# Side-chain swaps in a minibinder for a Spo0A domain protein

The target was the sporulation initiation factor Spo0A C-terminal domain-containing protein from Evtepia sp.

Target sequence: MGDRAEQMLRQWGVPPNYVGYAYLLDAADLFRQGVAPSPQLFETIAQRHGKRGFQVRKGMANVAKYLRTTAMGQAWRREQGRLLSHWDVIFLLWGAVGKGQP

Starting binder sequence: SNEEIIAEIEAVQKEIDAEQSALLDLQEALEEAIADIGPKKSKELIEAYYSAKRKQEALEEAYNSLDELKNALEQ

Structure prediction before any mutation:
Amino acid sequence: MGDRAEQMLRQWGVPPNYVGYAYLLDAADLFRQGVAPSPQLFETIAQRHGKRGFQVRKGMANVAKYLRTTAMGQAWRREQGRLLSHWDVIFLLWGAVGKGQP
Amino acid sequence: SNEEIIAEIEAVQKEIDAEQSALLDLQEALEEAIADIGPKKSKELIEAYYSAKRKQEALEEAYNSLDELKNALEQ
């Protein structure tokens, strides 16, 4: 039952009370099912929560903005030469739980 | 009919949602550009960032007003 996605979010320091925390866990579930990142992801998650796709995307962007202040986000900026975006967070999760998983 | 008007409201709200998402992407791109150049040379980018943010906020107000109208029509 070790949820790799939740472990990653906690290690990064994402506060569990951010709405984007739940949205990113939903994204990870979809990734495990073989869904790849795309703009449709936000609409799919939004349906689960009775929200707008924009609201889901904004929730994830708020997580990314917060993470820019953490050790994870600062290391990202040093290594990649740019600020962490919500797409970067999404692709990091996809790489950990979806892409290349047996 | 009220059903037809509600459908039109929902179509406009969908367009607003798409534009707000595009403005969010623009805001993130502007944040990156501002961080890359530094604050002393980024005045125009900062102004563009806040202009995009004001537009997004105005669209949110329009969305909510349409939502109120839709709810009134459904009663």

All structures were predicted, and every verdict on binding was computed from those models rather than measured.

## Mutant 1

The binder received two swaps, glutamate 31 to aspartate in its first helix and glutamate 60 to glycine in its second. The glutamates had formed salt bridges with target Arg68 and Arg52, respectively. The modelled interface deteriorated sharply, and the binder could not be placed reliably. Shortening one acid and removing the other may both have contributed.

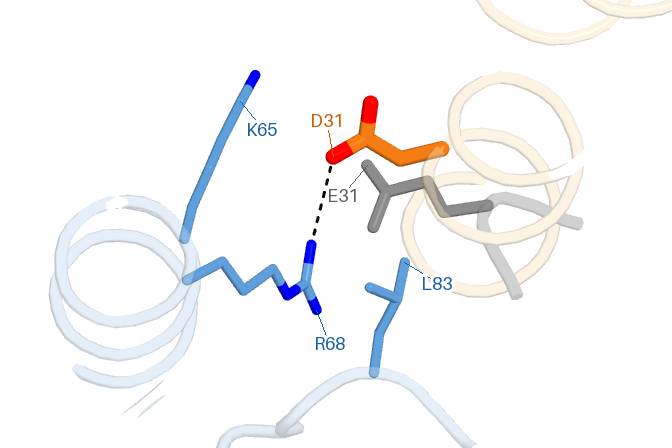
Glutamate 31 to aspartate, with the old side chain gray, the new one orange, and target Lys65, Arg68 and Leu83 blue. Dashes in these pictures mark polar contacts in a single prediction; the text counts only contacts that most of the models share.

## Mutant 2

Swapping binder glutamate 60 to leucine replaced a charged partner of target Arg52 with a hydrophobic side chain. The modelled interface deteriorated greatly, leaving no dependable binding mode. Leucine is similar in size, which suggested that the loss of charge or polarity was responsible.

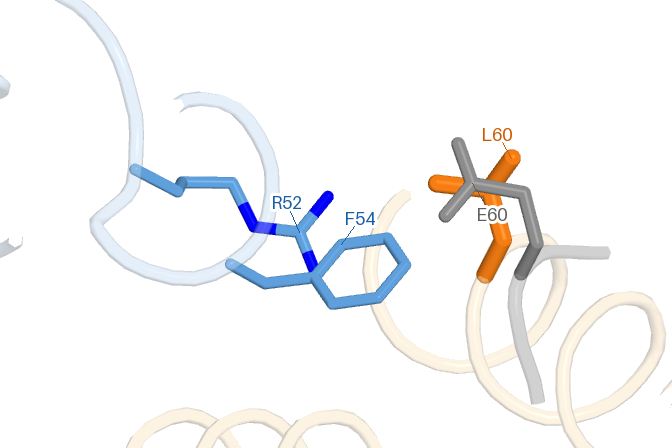
Glutamate 60 to leucine, beside target Arg52 and Phe54.

## Mutant 3

This mutant combined glutamate 31 to tyrosine with alanine 35 to tyrosine, one turn apart on the binder's first helix. Glu31 had paired with target Arg68, and Ala35 had rested against target Leu83. A large deterioration of the modelled interface followed, with no trustworthy docking arrangement. Lost charge, crowding by the rings, or both could have been the cause.

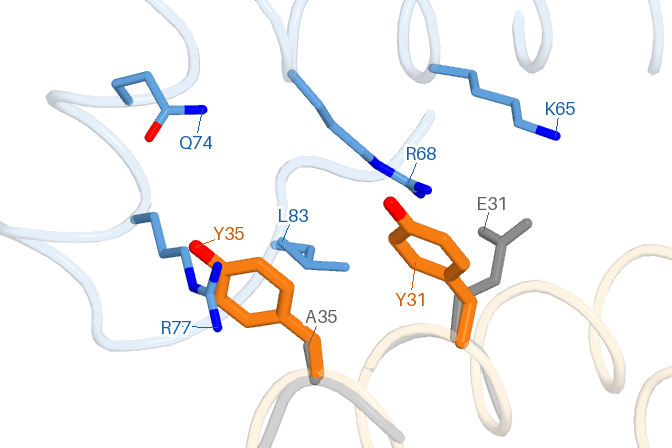
Glutamate 31 and alanine 35 to tyrosine, overlaid on the parent pose near target Lys65, Arg68 and Leu83.

## Mutant 4

Binder glutamate 32, which lay against target Arg82 and hydrogen-bonded to the backbone of target Leu83, was swapped to leucine. The modelled interface deteriorated. Leucine touched Leu83 but kept neither original interaction. Its side chain cannot form hydrogen bonds, and the hydrophobic contact apparently did not compensate.

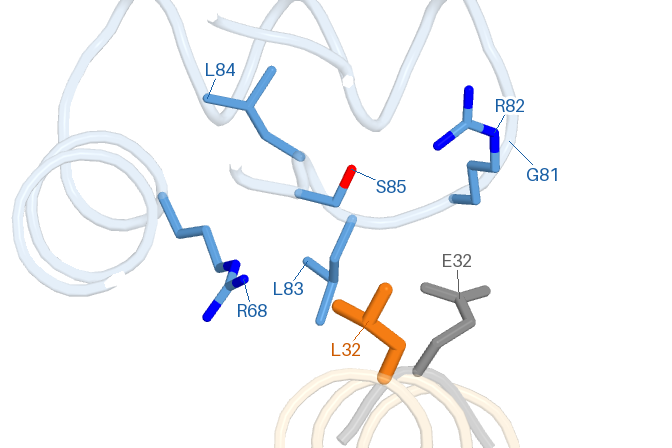
Glutamate 32 to leucine, beside target Arg82 and Leu83.

## Mutant 5

The swap of binder glutamate 60 to phenylalanine put an aromatic ring where an acid had paired with target Arg52. The modelled interface deteriorated severely, and the binder's placement became uncertain. Although a ring can stack against arginine, it seemed a poor substitute for negative charge beside this basic surface.

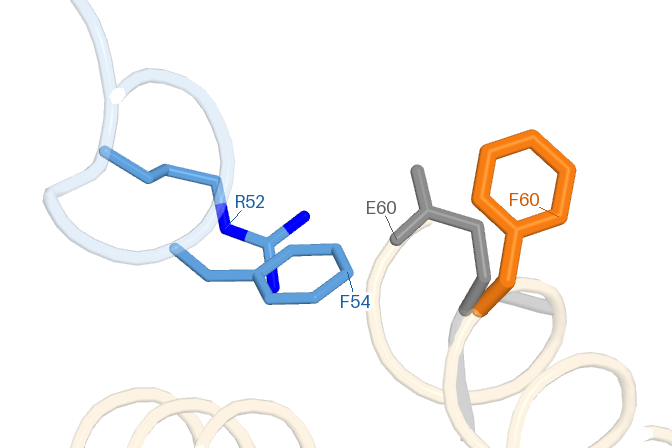
Glutamate 60 to phenylalanine, overlaid on the parent pose near target Arg52 and Phe54.

## Mutant 6

Binder glutamate 28 was swapped to serine. From the first helix it had reached three target residues, forming a salt bridge with Arg68, touching Ser85 and His86, and hydrogen-bonding to the His86 backbone and side chain. The modelled interface deteriorated greatly, with no convincing bound position remaining. Serine was probably too short to reach these partners.

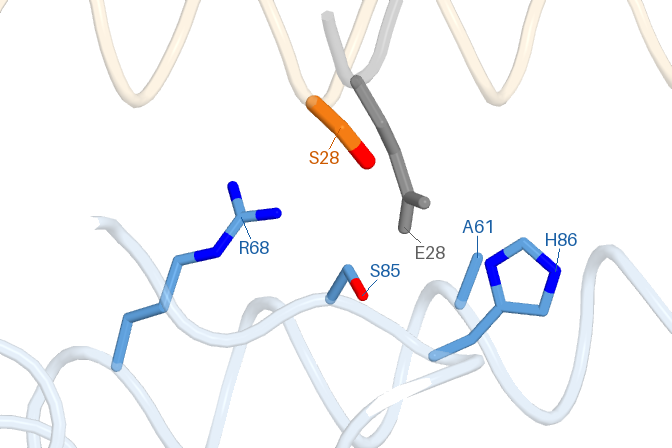
Glutamate 28 to serine, overlaid on the parent pose near target Arg68, Ser85 and His86.

## Mutant 7

In the binder's second helix, glutamate 47 to lysine reversed the charge of a residue with no persistent target contact. The modelled interface improved, and this mutant became the parent sequence. Lysine made no lasting contact either, so direct interactions did not explain the gain.

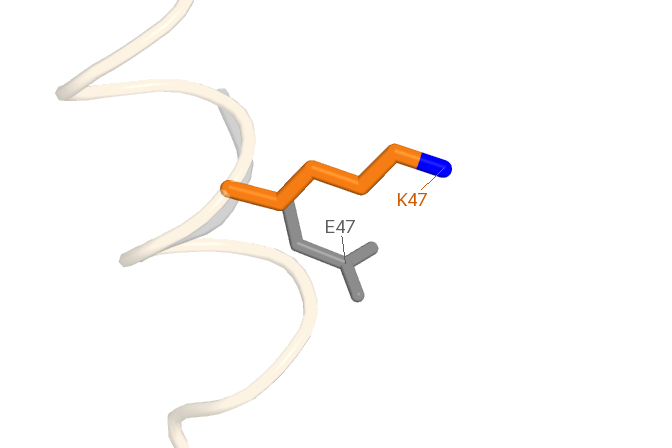
Glutamate 47 to lysine, with no target residue close enough to show.

## Mutant 8

Two neighboring binder residues changed, glutamine 20 to phenylalanine and serine 21 to glutamate. Gln20 had hydrogen-bonded to target Arg52 and leaned on target Phe54, while Ser21 had touched target Arg57. Together the swaps made the modelled interface deteriorate sharply.

Both new residues contacted Phe54, and Glu21 paired with Arg57, but the hydrogen bond to Arg52 was gone. Binder Glu28 also switched its salt bridge from target Arg68 to Arg57. The missing bond or this rearrangement may have outweighed the new pairing, though neither swap was tested alone.

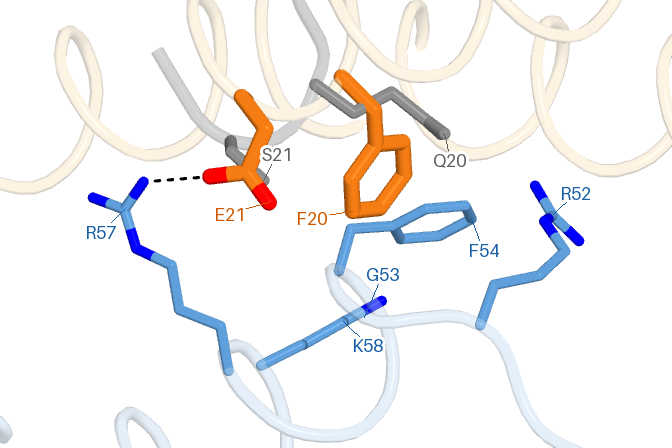
Glutamine 20 to phenylalanine and serine 21 to glutamate, facing target Arg52, Phe54 and Arg57.

## Mutant 9

Binder glutamate 28, the partner of target Arg68, Ser85 and His86, was swapped to tyrosine. The modelled interface deteriorated. The ring lay against target Ala61, Arg68 and Ser85 and hydrogen-bonded to the Ala61 backbone, but the salt bridge and the bonds to His86 disappeared. Tyrosine's reach probably preserved more than serine had, without replacing the acid's chemistry.

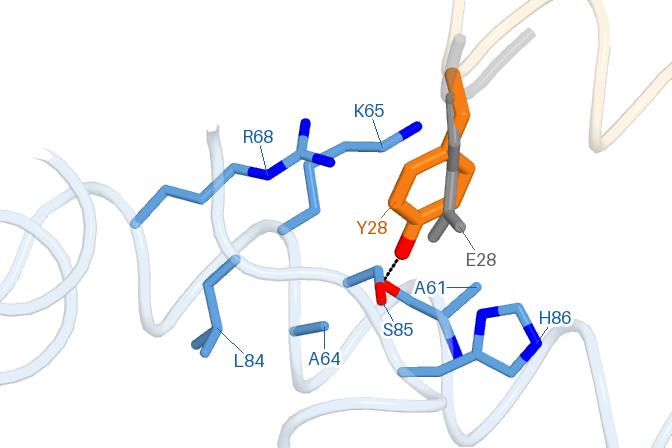
Glutamate 28 to tyrosine, among target Ala61, Arg68, Ser85 and His86.

## Mutant 10

The binder swaps were serine 21 to aspartate and glutamate 32 to glutamine. Ser21 had touched target Arg57, and Glu32 had contacted target Arg82 and the backbone of target Leu83. The modelled interface improved, so both joined Lys47 in the parent sequence.

Asp21 formed a salt bridge with Arg57, while Gln32 kept the Arg82 contact and backbone hydrogen bond and added packing against Leu83. Elsewhere, binder Tyr49 gained a hydrogen bond to target Lys65, and binder Glu28 let go of target Arg68 and Ser85. Either the new charge pair or the closer fit to the target loop could have supplied the benefit.

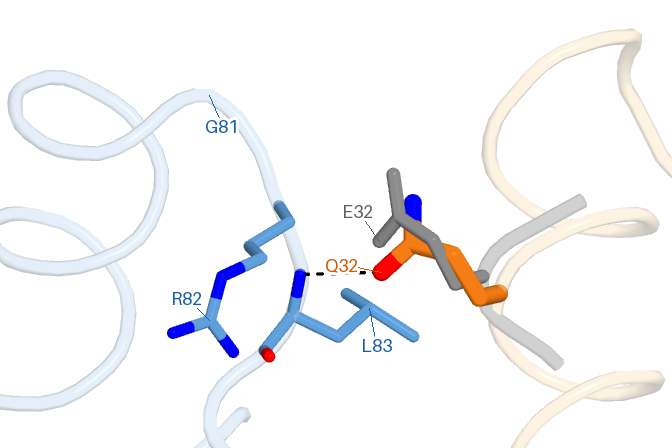
Glutamate 32 to glutamine, beside target Gly81, Arg82 and Leu83.

## Mutant 11

Binder glutamate 31, by now bridging target Lys65 and Arg68, was swapped to threonine. The result was a large deterioration of the modelled interface. Threonine found no stable partner, and the binder shifted, losing hydrogen bonds to target Arg52 and His86 and a contact with target Leu83. The long acid therefore appeared to help hold the whole helix in position.

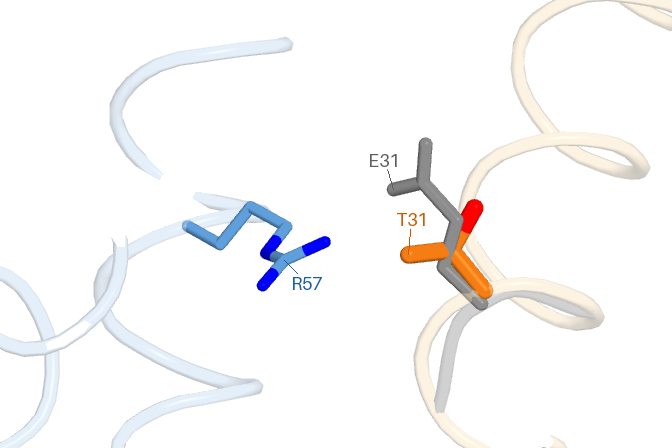
Glutamate 31 to threonine, with the parent binder overlaid on the new pose and target Arg57 shown.

## Mutant 12

Glutamine 56 to arginine and glutamate 60 to aspartate altered the binder's second helix. Gln56 had touched target Phe54 and hydrogen-bonded to target Lys58, while Glu60 had bonded to target Arg52 and Gln55. The modelled interface deteriorated. Arg56 lay against Phe54 and Lys58, bringing two positive charges together, and Asp60 kept the Arg52 salt bridge but lost Gln55. Repulsion and shorter reach were both plausible causes.

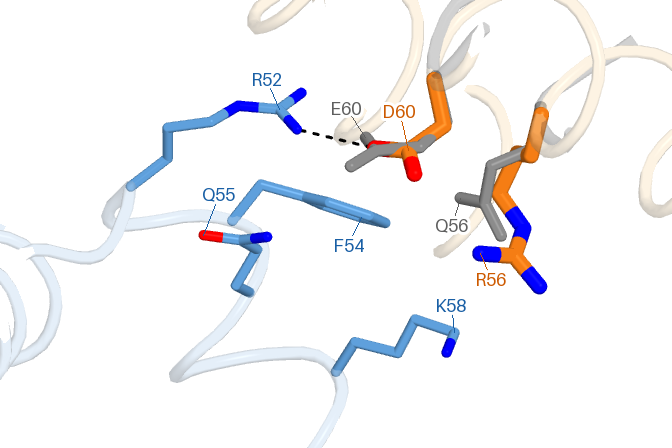
Glutamine 56 to arginine and glutamate 60 to aspartate, near target Arg52, Phe54, Gln55 and Lys58.

## Mutant 13

Swapping binder glutamine 56 to serine shortened the side chain that met target Phe54 and Lys58. This improved the modelled interface, and Ser56 entered the parent sequence. Serine only grazed Phe54, and binder Glu60 lost its salt bridge to target Arg52 while pairing with Lys58. A smaller residue may have left its neighbors more room, but the contacts gave no clear explanation.

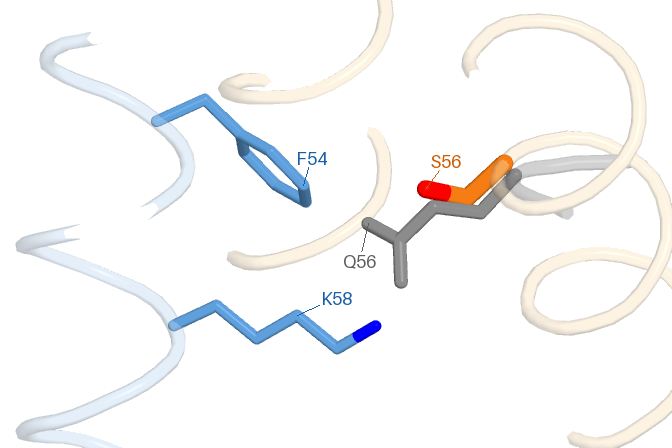
Glutamine 56 to serine, beside target Phe54 and Lys58.

## Mutant 14

Binder aspartate 17, which formed a salt bridge from the first helix to target Arg52, was swapped to asparagine. The modelled interface was essentially unchanged, and the parent sequence was kept. Asparagine hydrogen-bonded to the same arginine, suggesting that a neutral polar partner sufficed here.

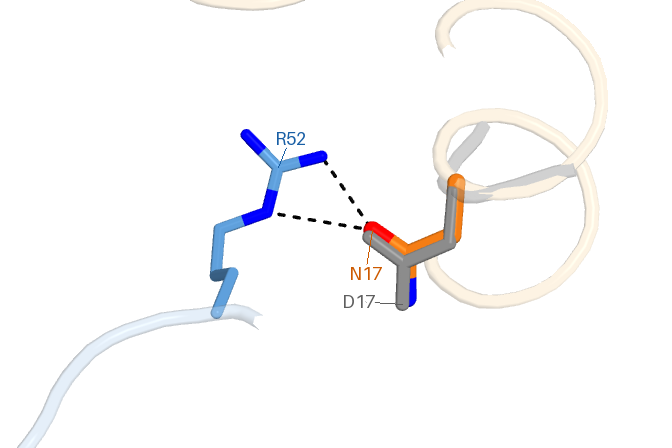
Aspartate 17 to asparagine, beside target Arg52.

## Mutant 15

Leucine 24 to valine trimmed a binder side chain nestled among target Phe54, Arg57 and Ala61. The modelled interface deteriorated severely, and no reliable complex emerged. Valine is shorter and less suited to helices, so it probably failed to fill this central patch.

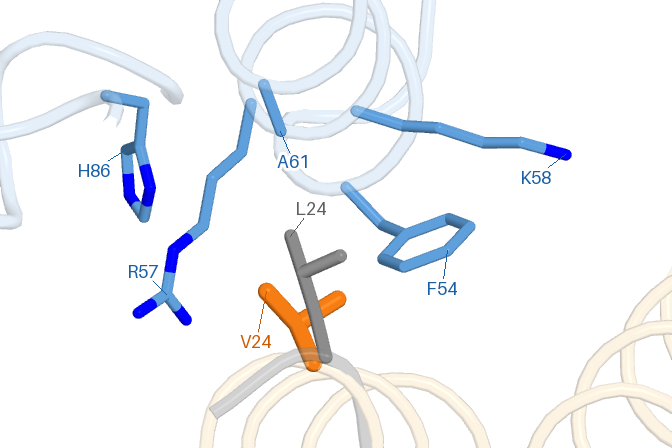
Leucine 24 to valine, overlaid on the parent pose near target Phe54, Arg57 and Ala61.

## Mutant 16

This mutant paired alanine 35 to glutamine with glutamate 60 to glutamine. Binder Ala35 had touched target Leu83, and binder Glu60 had formed a salt bridge with target Lys58. The modelled interface deteriorated greatly. The binder docked differently, with Gln35 hydrogen-bonding to target Arg57 and Gln60 meeting target Arg77, Gly81 and Arg82. Added bulk or lost charge may have disfavored the original arrangement.

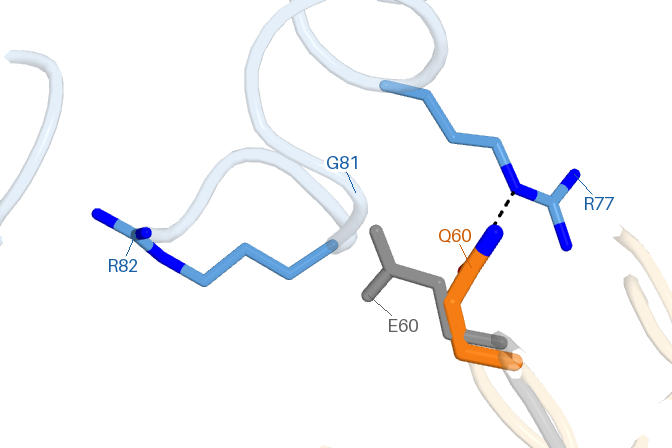
Glutamate 60 to glutamine, with the parent binder overlaid on the new pose near target Arg77, Gly81 and Arg82.

## Mutant 17

Binder glutamine 20, which hydrogen-bonded to target Arg52 and lay against target Phe54, was swapped to valine. A steep deterioration of the modelled interface followed. Valine retained only the Phe54 contact. Binder Leu24 also lost target Phe54 and Ala61, and binder Glu28 lost target His86. Although other binder residues picked up contacts with Arg52 and Phe54, glutamine's combination of packing and hydrogen bonding seemed important for seating the helix.

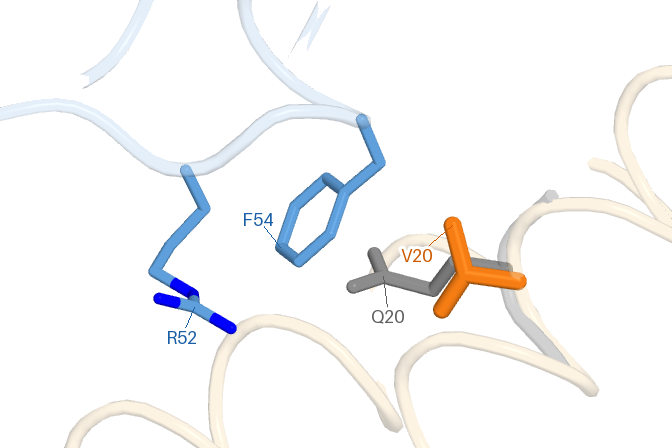
Glutamine 20 to valine, beside target Arg52 and Phe54.

## Mutant 18

Asparagine 64 to aspartate added an acid to the binder's second helix, at a site without lasting target contact. The modelled interface held about level, and the swap was not carried forward. Aspartate likewise found no partner, which probably explained the indifference, although binder Glu60 gained a hydrogen bond to target Gln55.

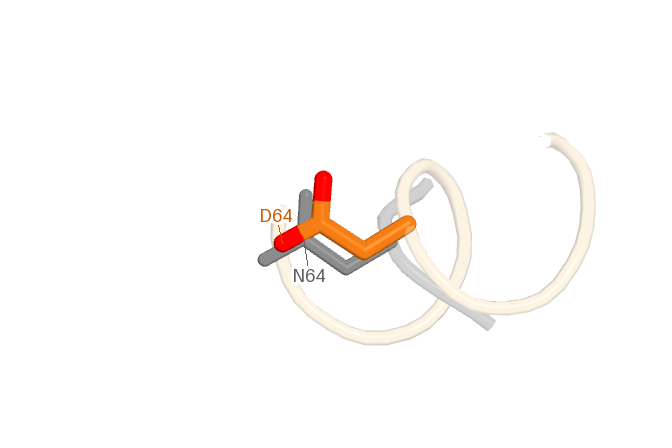
Asparagine 64 to aspartate, with no target residue close enough to show.

## Mutant 19

The binder swaps were glutamate 28 to arginine and glutamate 31 to aspartate. Glu28 had hydrogen-bonded to target His86, and Glu31 had paired with target Lys65 and Arg68. The modelled interface deteriorated sharply, leaving the binder without a credible placement. A positive charge facing basic residues, a shortened acid, or both may have been responsible.

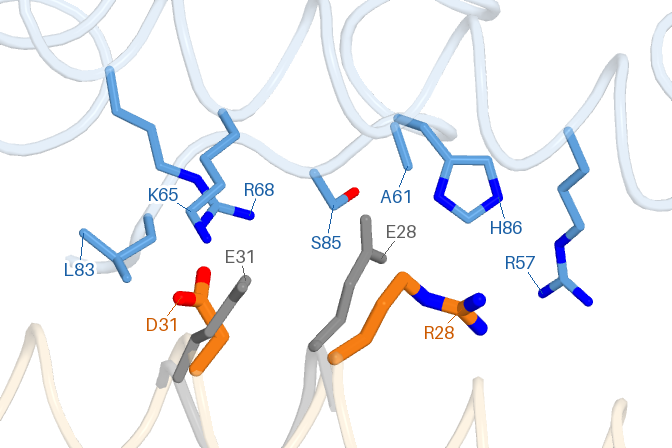
Glutamate 28 to arginine and glutamate 31 to aspartate, overlaid on the parent pose near target Lys65, Arg68 and His86.

## What the predictions favored

Mutant 13 was the best design, with a confidently modelled interface that had improved greatly over the start. It carried serine 21 to aspartate, glutamate 32 to glutamine, glutamate 47 to lysine and glutamine 56 to serine.

Final binder sequence: SNEEIIAEIEAVQKEIDAEQDALLDLQEALEQAIADIGPKKSKELIKAYYSAKRKSEALEEAYNSLDELKNALEQ

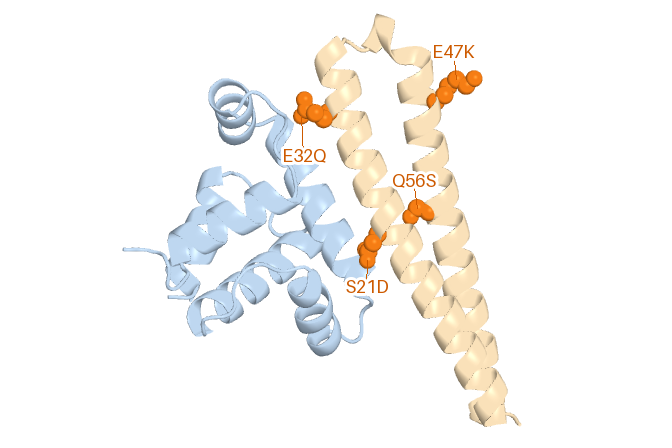
The final complex, with the target pale blue, the binder pale orange and the side chains that differ from the start as orange spheres.

The predictions favored an acidic, polar binder face around one central leucine, Leu24, set against target Phe54, Arg57 and Ala61. Binder Asp21 and Asp25 paired with target Arg57, while the longer binder acids Glu28, Glu31 and Glu60 reached target His86, the Lys65 and Arg68 pair, and Lys58, respectively. Binder positions 20 and 32 suited glutamine, which could both pack and hydrogen-bond, and position 17 accepted either aspartate or asparagine opposite target Arg52. Small residues served at binder positions 56 and 35, although 35 was never changed alone, and Lys47 helped for no evident reason.

In the binder, the models argued against shortening Leu24, removing the acids at 28, 31 or 60, and placing hydrophobic residues at 20 or 32. On the weaker evidence of paired swaps, they also disfavored pointing arginine at this already positive target surface.